The starting design was a helical minibinder of 89 residues, modeled against the ribonuclease VapC from Actinomycetota.

Target sequence: MRRVFVDTGAFVAMRNRAEIEHLAARRTMGALIEAGVGLFTSNYVVAETYTALLVRAGRGEAVAWGTAFRAGRALELVRVDERVEDEAWSIIVAHQDKAWSYVDATSFALMEREGTDEAFAFDRDFTQRGLRVHPRASS

Starting binder sequence: SAERLERVLSQVLLFFPIDVAKEMENDEEFRSLLEEFRRFISKGYMERAVKAFRRLLFYLAEKYGIPEPRGIARAIEREYEESKRRRRQ

Backbone model:
């Protein structure tokens, strides 16, 4: 079964109408649901998403999203453990020409461990990593 | 399966903006459709549950805007028909 990692930007774009990527995010989610893929994310992305919504959309939106996420059926939550953190640090050290965030590095490490290269994301870091990113860019 | 239907519904609902989610809390038609769907799930009436899910999905699409509800519905119906065929064997 295909598994697709969901990044912070996807959650924020879906949840906040003011985001420039809002409509693209909703269409992408519809396509992923139709394809029947397994959706998962990490506890680090959850923490980052809550904070991003708090700052950009306010406490009401952040709490509503968190409550819905914690109700627990939409996505699988995979926890970043010490081994994933170690792998993420190795990724950071090995890519001296990149400015990848710590959270993104943990996402890359987790995706490797989970055996997937597909992500629902808007952050350029995922494309720079060479991952298959949804939505696909038009050329 | 019942778990698949609940998961898809949760995925659809997780991604609505807060203003839509608040409007839905006071939407009696949504609540009625959801209750019917969950009743069929709880009783194991899977064919009826799939049909109720389709009605719920199209209601959400028309009132609150979900792109491509027909594609999602077809995917769910195909999965149900395949699982029904396997149970006969």
């Amino acid at each position: 079964m295909r598994r697709v990692f969901v990044d912070t930007g996807a959650f924020v774009a879906m949840r906040n109408r003011a985001e420039i990527e809002h409509l693209a995010a909703r269409r992408t989610m519809g396509a992923l649901i139709e394809a029947g893929v397994g959706l998962f994310t990490s506890n680090y992305v959850v923490a980052e998403t809550y904070t991003a919504l708090l700052v950009r959309a306010g406490r009401g939106e952040a709490v509503a999203w968190g409550t819905a996420f914690r109700a627990g059926r939409a996505l699988e939550l995979v926890r970043v453990d010490e081994r994933v953190e170690d792998e993420a640090w190795s990724i950071i050290v090995a890519h001296q020409d990149k400015a990848w965030s710590y959270v993104d590095a943990t996402s890359f490490a987790l995706m490797e461990r989970e055996g997937t290269d597909e992500a629902f994301a808007f952050d350029r870091d995922f494309t720079q990593r060479g991952l298959r990113v949804h939505p696909r860019a038009s050329s | 399966s019942a778990e698949r239907l609940e998961r898809v519904l949760s995925q659809v609902l997780l991604f609505f903006p807060i203003d839509v989610a608040k409007e839905m809390e006071n939407d009696e038609e949504f609540r009625s459709l959801l209750e019917e769907f969950r009743r069929f799930i709880s009783k194991g009436y899977m064919e009826r549950a799939v049909k109720a899910f389709r009605r719920l999905l199209f209601y959400l699409a028309e009132k609150y805007g979900i792109p491509e509800p027909r594609g999602i519905a077809r995917a769910i119906e195909r999965e149900y028909e395949e699982s029904k065929r396997r149970r006969r064997q």

All structures and effects on binding described here were computed, and none was tested experimentally.

Binder helix 1 lay against a largely hydrophobic surface, with Leu14 meeting target Ala68, Phe69 and Ala74, and Phe15 meeting target Phe11, Met14 and Met29. On the same helix, Gln11 hydrogen-bonded to the backbone of target Ala74, and Glu6 formed a salt bridge with target Arg73. The following loop reached target Arg17 and Glu61. Further along the binder, Gly65 and Pro67 engaged target Arg26, while Ile72 and Ala75 rested against target Ile33 and Glu34, respectively.

## Mutant 1: R7Q

The R7Q change seemed to do nothing to predicted binding. Arg7, in binder helix 1, had only grazed target Arg73 and Ala74. Glutamine added a hydrogen bond to the Arg73 backbone without evident benefit, and the starting design remained the current lead.

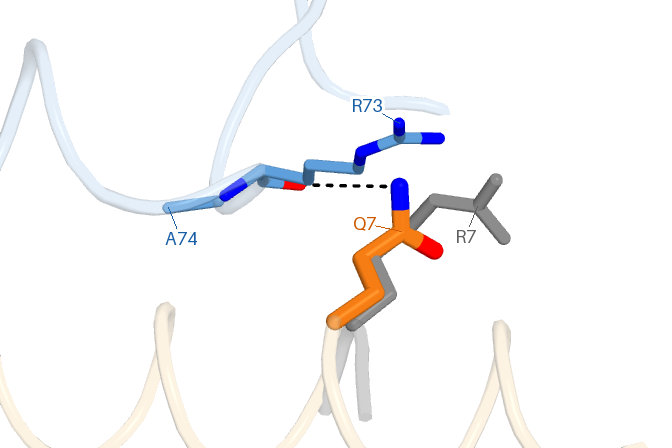
R7Q beside target Arg73 and Ala74, with the old side chain in gray, the new one in orange and target residues in blue. Dashes in these pictures mark polar contacts in a single prediction; some don't hold up in repeat predictions, and the text doesn't count them.

## Mutant 2: L14K

With L14K, the modeled complex seemed far more loosely bound. Leu14 of helix 1 had nestled against target Ala68, Phe69 and Ala74, whereas the lysine mutant could not be placed reliably. The likely cause was the cost of burying a charge in a nonpolar patch, and leucine was retained.

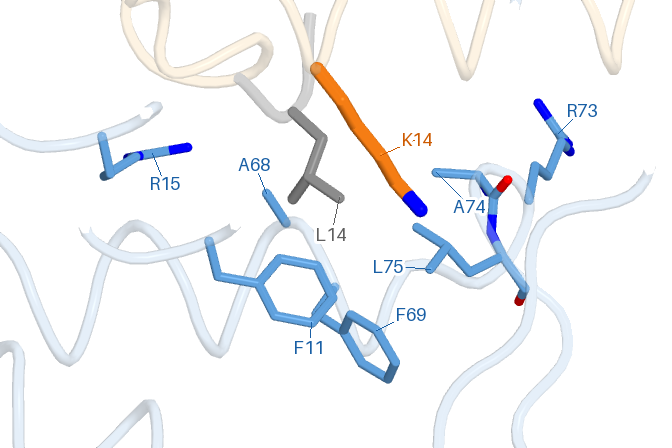
L14K overlaid on the earlier pose, among target residues including Phe11, Ala68, Phe69 and Ala74.

## Mutant 3: R7Y

For the R7Y mutant, the predicted affinity declined, and the mutation was dropped. No dependable binding arrangement emerged with tyrosine. The marginal contacts of binder Arg7 with target Arg73 and Ala74 did not explain this sensitivity.

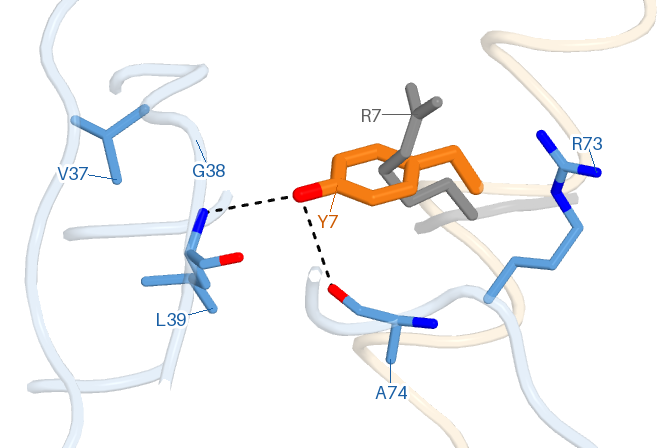
R7Y with target Val37, Gly38, Leu39, Arg73 and Ala74.

## Mutant 4: D19P

The D19P change seemed to help predicted binding greatly. Asp19, in the loop after helix 1, had formed a salt bridge with target Arg17, while proline made no lasting target contact. Elsewhere, binder Leu14 gained contact with target Trp65, Phe15 reached target Val6, and the Leu13 backbone hydrogen-bonded to target Arg15. Binder Ile18 and Gln11 released target Glu61 and Met29, respectively. Proline restricts the backbone and may have shaped the loop so that helix 1 seated better. This mutant became the current lead.

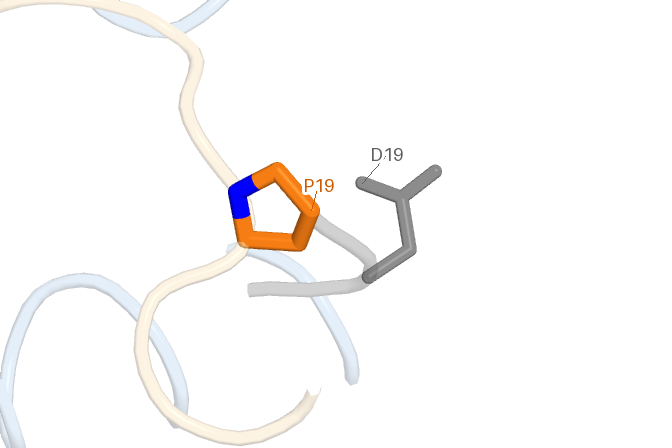
D19P with the old binder overlaid on the new pose and no target residue near enough to draw.

## Mutant 5: L14I

With L14I, the complex was predicted to be much more loosely bound. Isoleucine kept the contacts with target Ala68, Phe69 and Ala74 but missed Trp65, and neighboring binder Phe15 lost target Val6 and Leu39. Branching next to the backbone probably fitted this site poorly, despite the similar hydrophobicity. Leucine stayed.

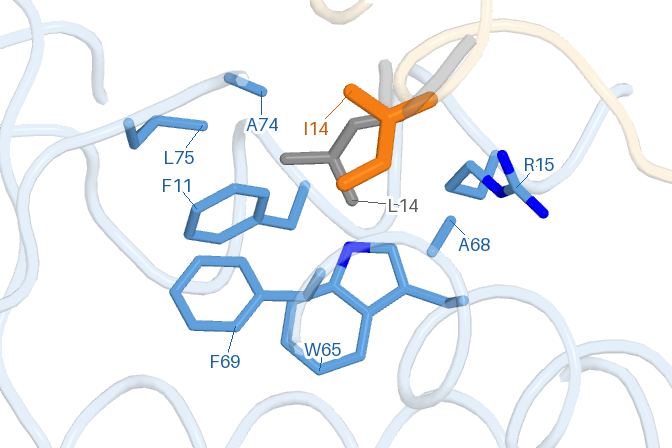
L14I among target residues including Trp65, Ala68, Phe69 and Ala74.

## Mutant 6: R7Q

For R7Q, now made alongside D19P, the computed affinity fell sharply. Both side chains merely brushed target Arg73 and Ala74. However, binder Arg4 and Leu13 lost their hydrogen bonds to target Ile33 and Arg15, and Leu14 lost target Trp65, although binder Gln11 and Ile18 gained contacts. The previously neutral mutation may have disturbed the new seating of helix 1, and it was discarded.

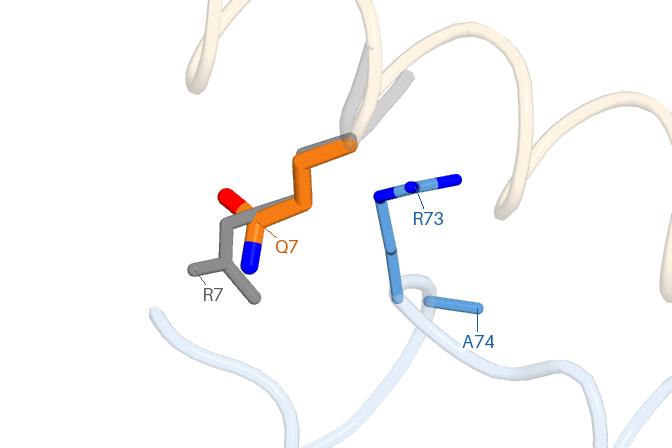
R7Q next to target Arg73 and Ala74.

## Mutant 7: S10A

The S10A change made no apparent difference to predicted binding. Ser10 of helix 1 had touched target Arg73 and Ala74, and alanine kept only Ala74. The hydroxyl therefore seemed to contribute little, and the current lead was unchanged.

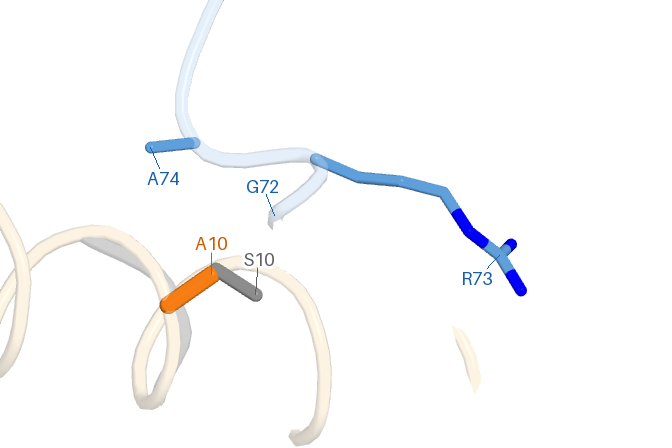
S10A with target Gly72, Arg73 and Ala74.

## Mutant 8: P17G

With P17G, the modeled complex seemed more loosely bound. Pro17, just after helix 1, had leaned on target Arg17 and His22, whereas glycine only skimmed Arg15. Backbone hydrogen bonds from binder Leu13, Phe16 and Tyr64 to the target also disappeared, though Phe15 gained target Leu75. Removing the side chain probably cost the loop both contact and order. The mutation was not kept.

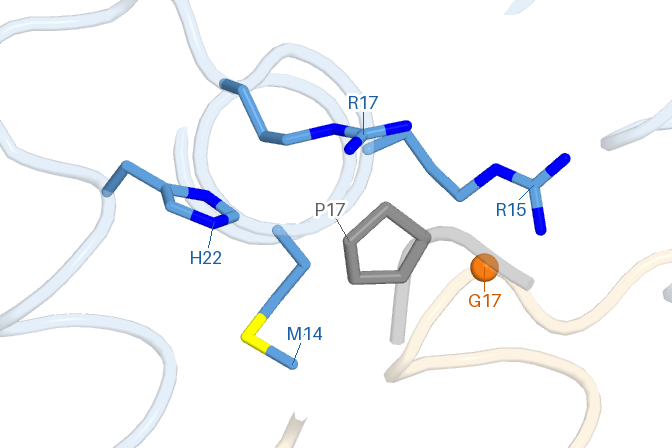
P17G near target Met14, Arg15, Arg17 and His22.

## Mutant 9: P17N

For the P17N mutant, the predicted affinity improved. Asparagine gave up the proline's contacts with target Arg17 and His22, but lay against Arg15 and hydrogen-bonded to both that residue and the Met14 backbone. Binder Gln11, Phe15 and Tyr64 also picked up target Leu39, Leu75 and Arg26, respectively.

An amide can both donate and accept hydrogen bonds, which plausibly suited this polar edge. The gains apparently outweighed the loss of hydrogen bonds made by binder Arg4, Leu13 and Leu14. The design carrying D19P and P17N became the current lead.

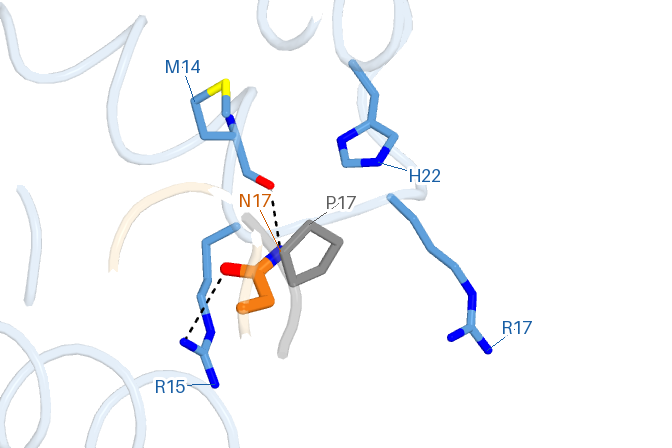
P17N near target Met14, Arg15, Arg17 and His22.

## Mutant 10: R70E

The R70E change seemed to leave predicted binding as it was. Neither residue at this helix 5 position made persistent target contact, which probably explained the tolerance of a charge reversal. Binder Glu68 came near the like-charged target Glu34 without a clear penalty. The mutation was not adopted.

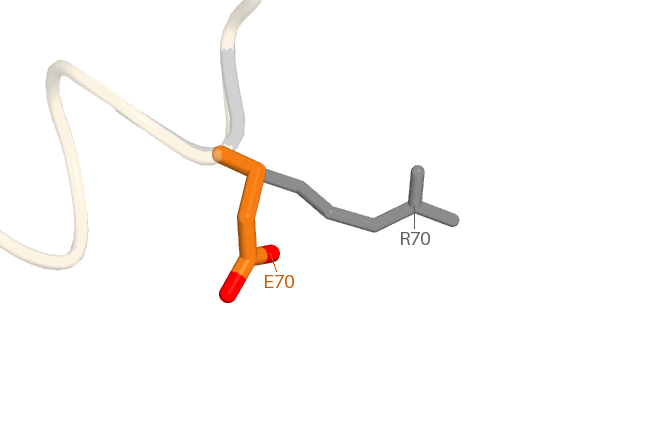
R70E, with no target residue close enough to show.

## Mutant 11: I72K

With I72K, the complex was expected to be far more loosely bound. Ile72 of helix 5 had rested against target Ile33 and Glu34, and the lysine mutant had no well-defined placement. Although Glu34 offered a possible charge partner, losing the nonpolar fit against Ile33 probably mattered more. Isoleucine was retained.

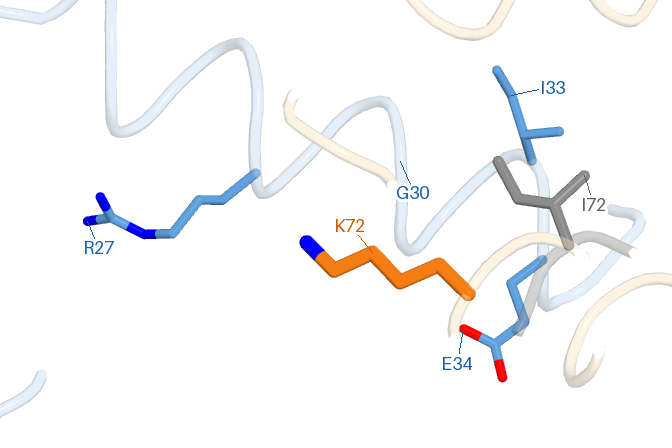
I72K overlaid on the earlier pose, with target Arg27, Gly30, Ile33 and Glu34.

## Mutant 12: I72W

For the I72W mutant, the predicted affinity declined steeply. Tryptophan still met target Ile33 and Glu34 and also reached Gly30, but binder Gln11 lost Ile33 and binder Ala75 lost Glu34. The large ring may have propped these residues away from the target helix, so hydrophobicity alone seemed insufficient. The current lead stood.

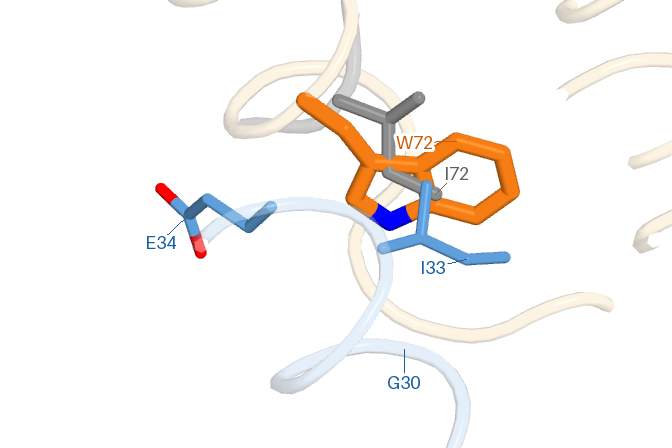
I72W against target Gly30, Ile33 and Glu34.

## Mutant 13: L14F

The L14F change seemed neutral for predicted binding. Phenylalanine preserved the contacts with target Ala68, Phe69 and Ala74 and added Phe11 and Trp65. Binder Pro67 gained target Arg27, while Ser10 lost target Arg73 and Ala74. The site appeared to have room for a ring, with gains and losses perhaps cancelling. Leucine was carried forward.

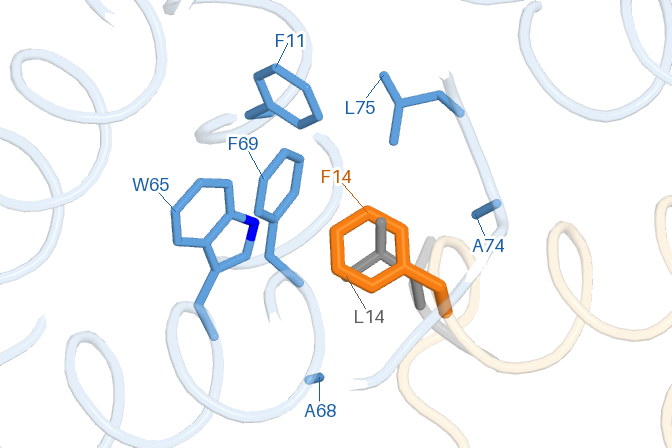
L14F among target Phe11, Trp65, Ala68, Phe69, Ala74 and Leu75.

## Mutant 14: S10A

With S10A, now in the presence of P17N, the modeled complex seemed about as tightly bound. Alanine touched target Arg73 and Ala74 just as serine had, again suggesting that the hydroxyl was dispensable. The current lead kept serine.

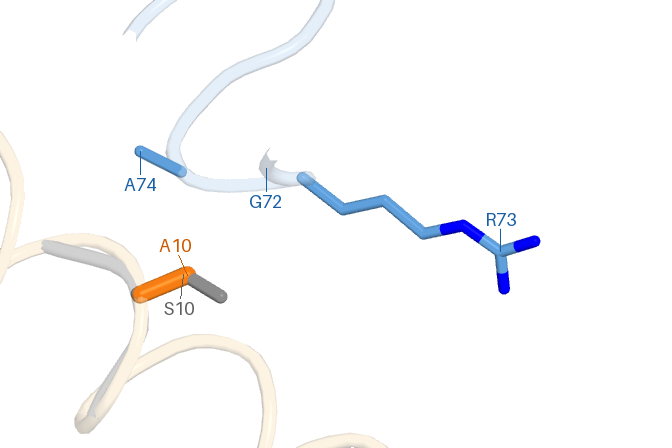
S10A beside target Gly72, Arg73 and Ala74.

## Mutant 15: V8T

For the V8T mutant, the computed affinity held steady. Val8 of helix 1 made only glancing contact with target Ile33, as did the similarly shaped threonine. So peripheral a contact could presumably accommodate a hydroxyl. The mutation was not carried forward.

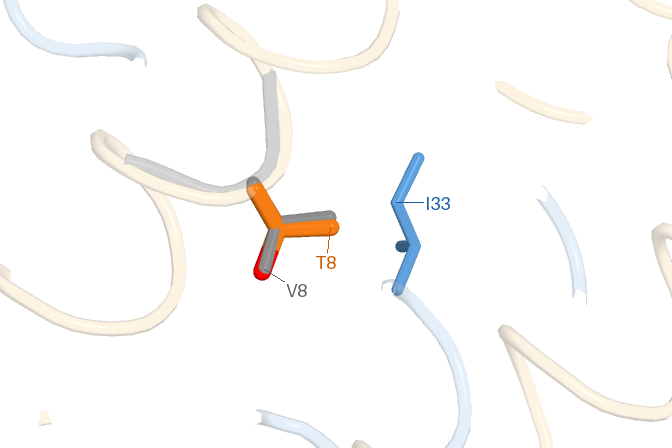
V8T next to target Ile33.

## Mutant 16: Y64R

The Y64R change seemed to hurt predicted binding severely and was rejected. Tyr64, in binder helix 4, had hydrogen-bonded through its backbone to target Arg26, and arginine preserved that bond, so the contacts did not explain the result. Tyrosine may have supported the binder's own fold, or added positive charge may have been unfavorable near the target's arginines.

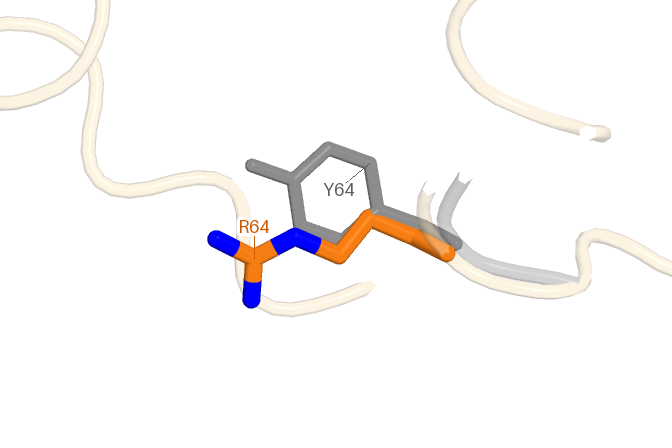
Y64R, with no target residue within drawing range.

## Mutant 17: F16A

With F16A, the modeled complex seemed much more loosely bound. Phe16, at the end of helix 1, had covered target Met14, Arg26 and Met29, whereas alanine offered only a backbone hydrogen bond to Arg15. Binder Asn17 also lost its hydrogen bonds and Phe15 lost target Leu39, and new contacts from binder Arg4 and Leu14 did not compensate. The ring probably both filled a nonpolar site and positioned the adjacent loop. Phenylalanine was retained.

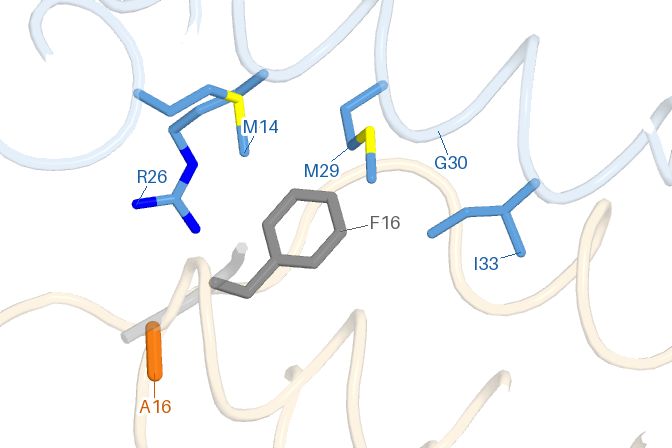
F16A with target Met14, Arg26, Met29, Gly30 and Ile33.

## Final design and target preferences

The best design overall was mutant 9, which combined D19P and P17N. It was predicted to bind far better than the starting design, and its interface was modeled with confidence.

Final binder sequence: SAERLERVLSQVLLFFNIPVAKEMENDEEFRSLLEEFRRFISKGYMERAVKAFRRLLFYLAEKYGIPEPRGIARAIEREYEESKRRRRQ

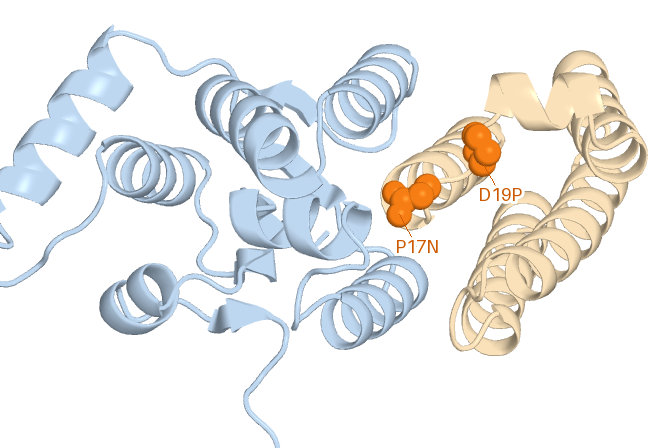
The whole final complex, with the target in pale blue, the binder in pale orange and the P17N and D19P side chains as orange spheres.

The predictions favored a hydrophobic center at binder positions 14 to 16. Position 14 took leucine or phenylalanine against target Ala68, Phe69 and Ala74, but not lysine or isoleucine. Phe15, which was never varied, contacted target Phe11, Met14, Met29, Leu39 and Leu75, and position 16 strongly preferred its aromatic ring to alanine. At a second patch, around target Ile33, binder position 72 favored a medium-sized nonpolar residue over a charged or very bulky one.

Around this center, the favored design had an asparagine at position 17 to hydrogen-bond with target Met14 and Arg15, and a proline at 19 that probably acted through loop shape. It also kept polar links from binder Glu6 to target Arg73, from Gln11 to the target Ala74 backbone, and from the Tyr64 and Gly65 backbones to target Arg26. Binder positions 8, 10 and 70 tolerated the mutations tried. The predictions argued against glycine at 17, arginine at 64 and the tested replacements of Arg7, where glutamine was harmless in the starting design but costly once Pro19 was present.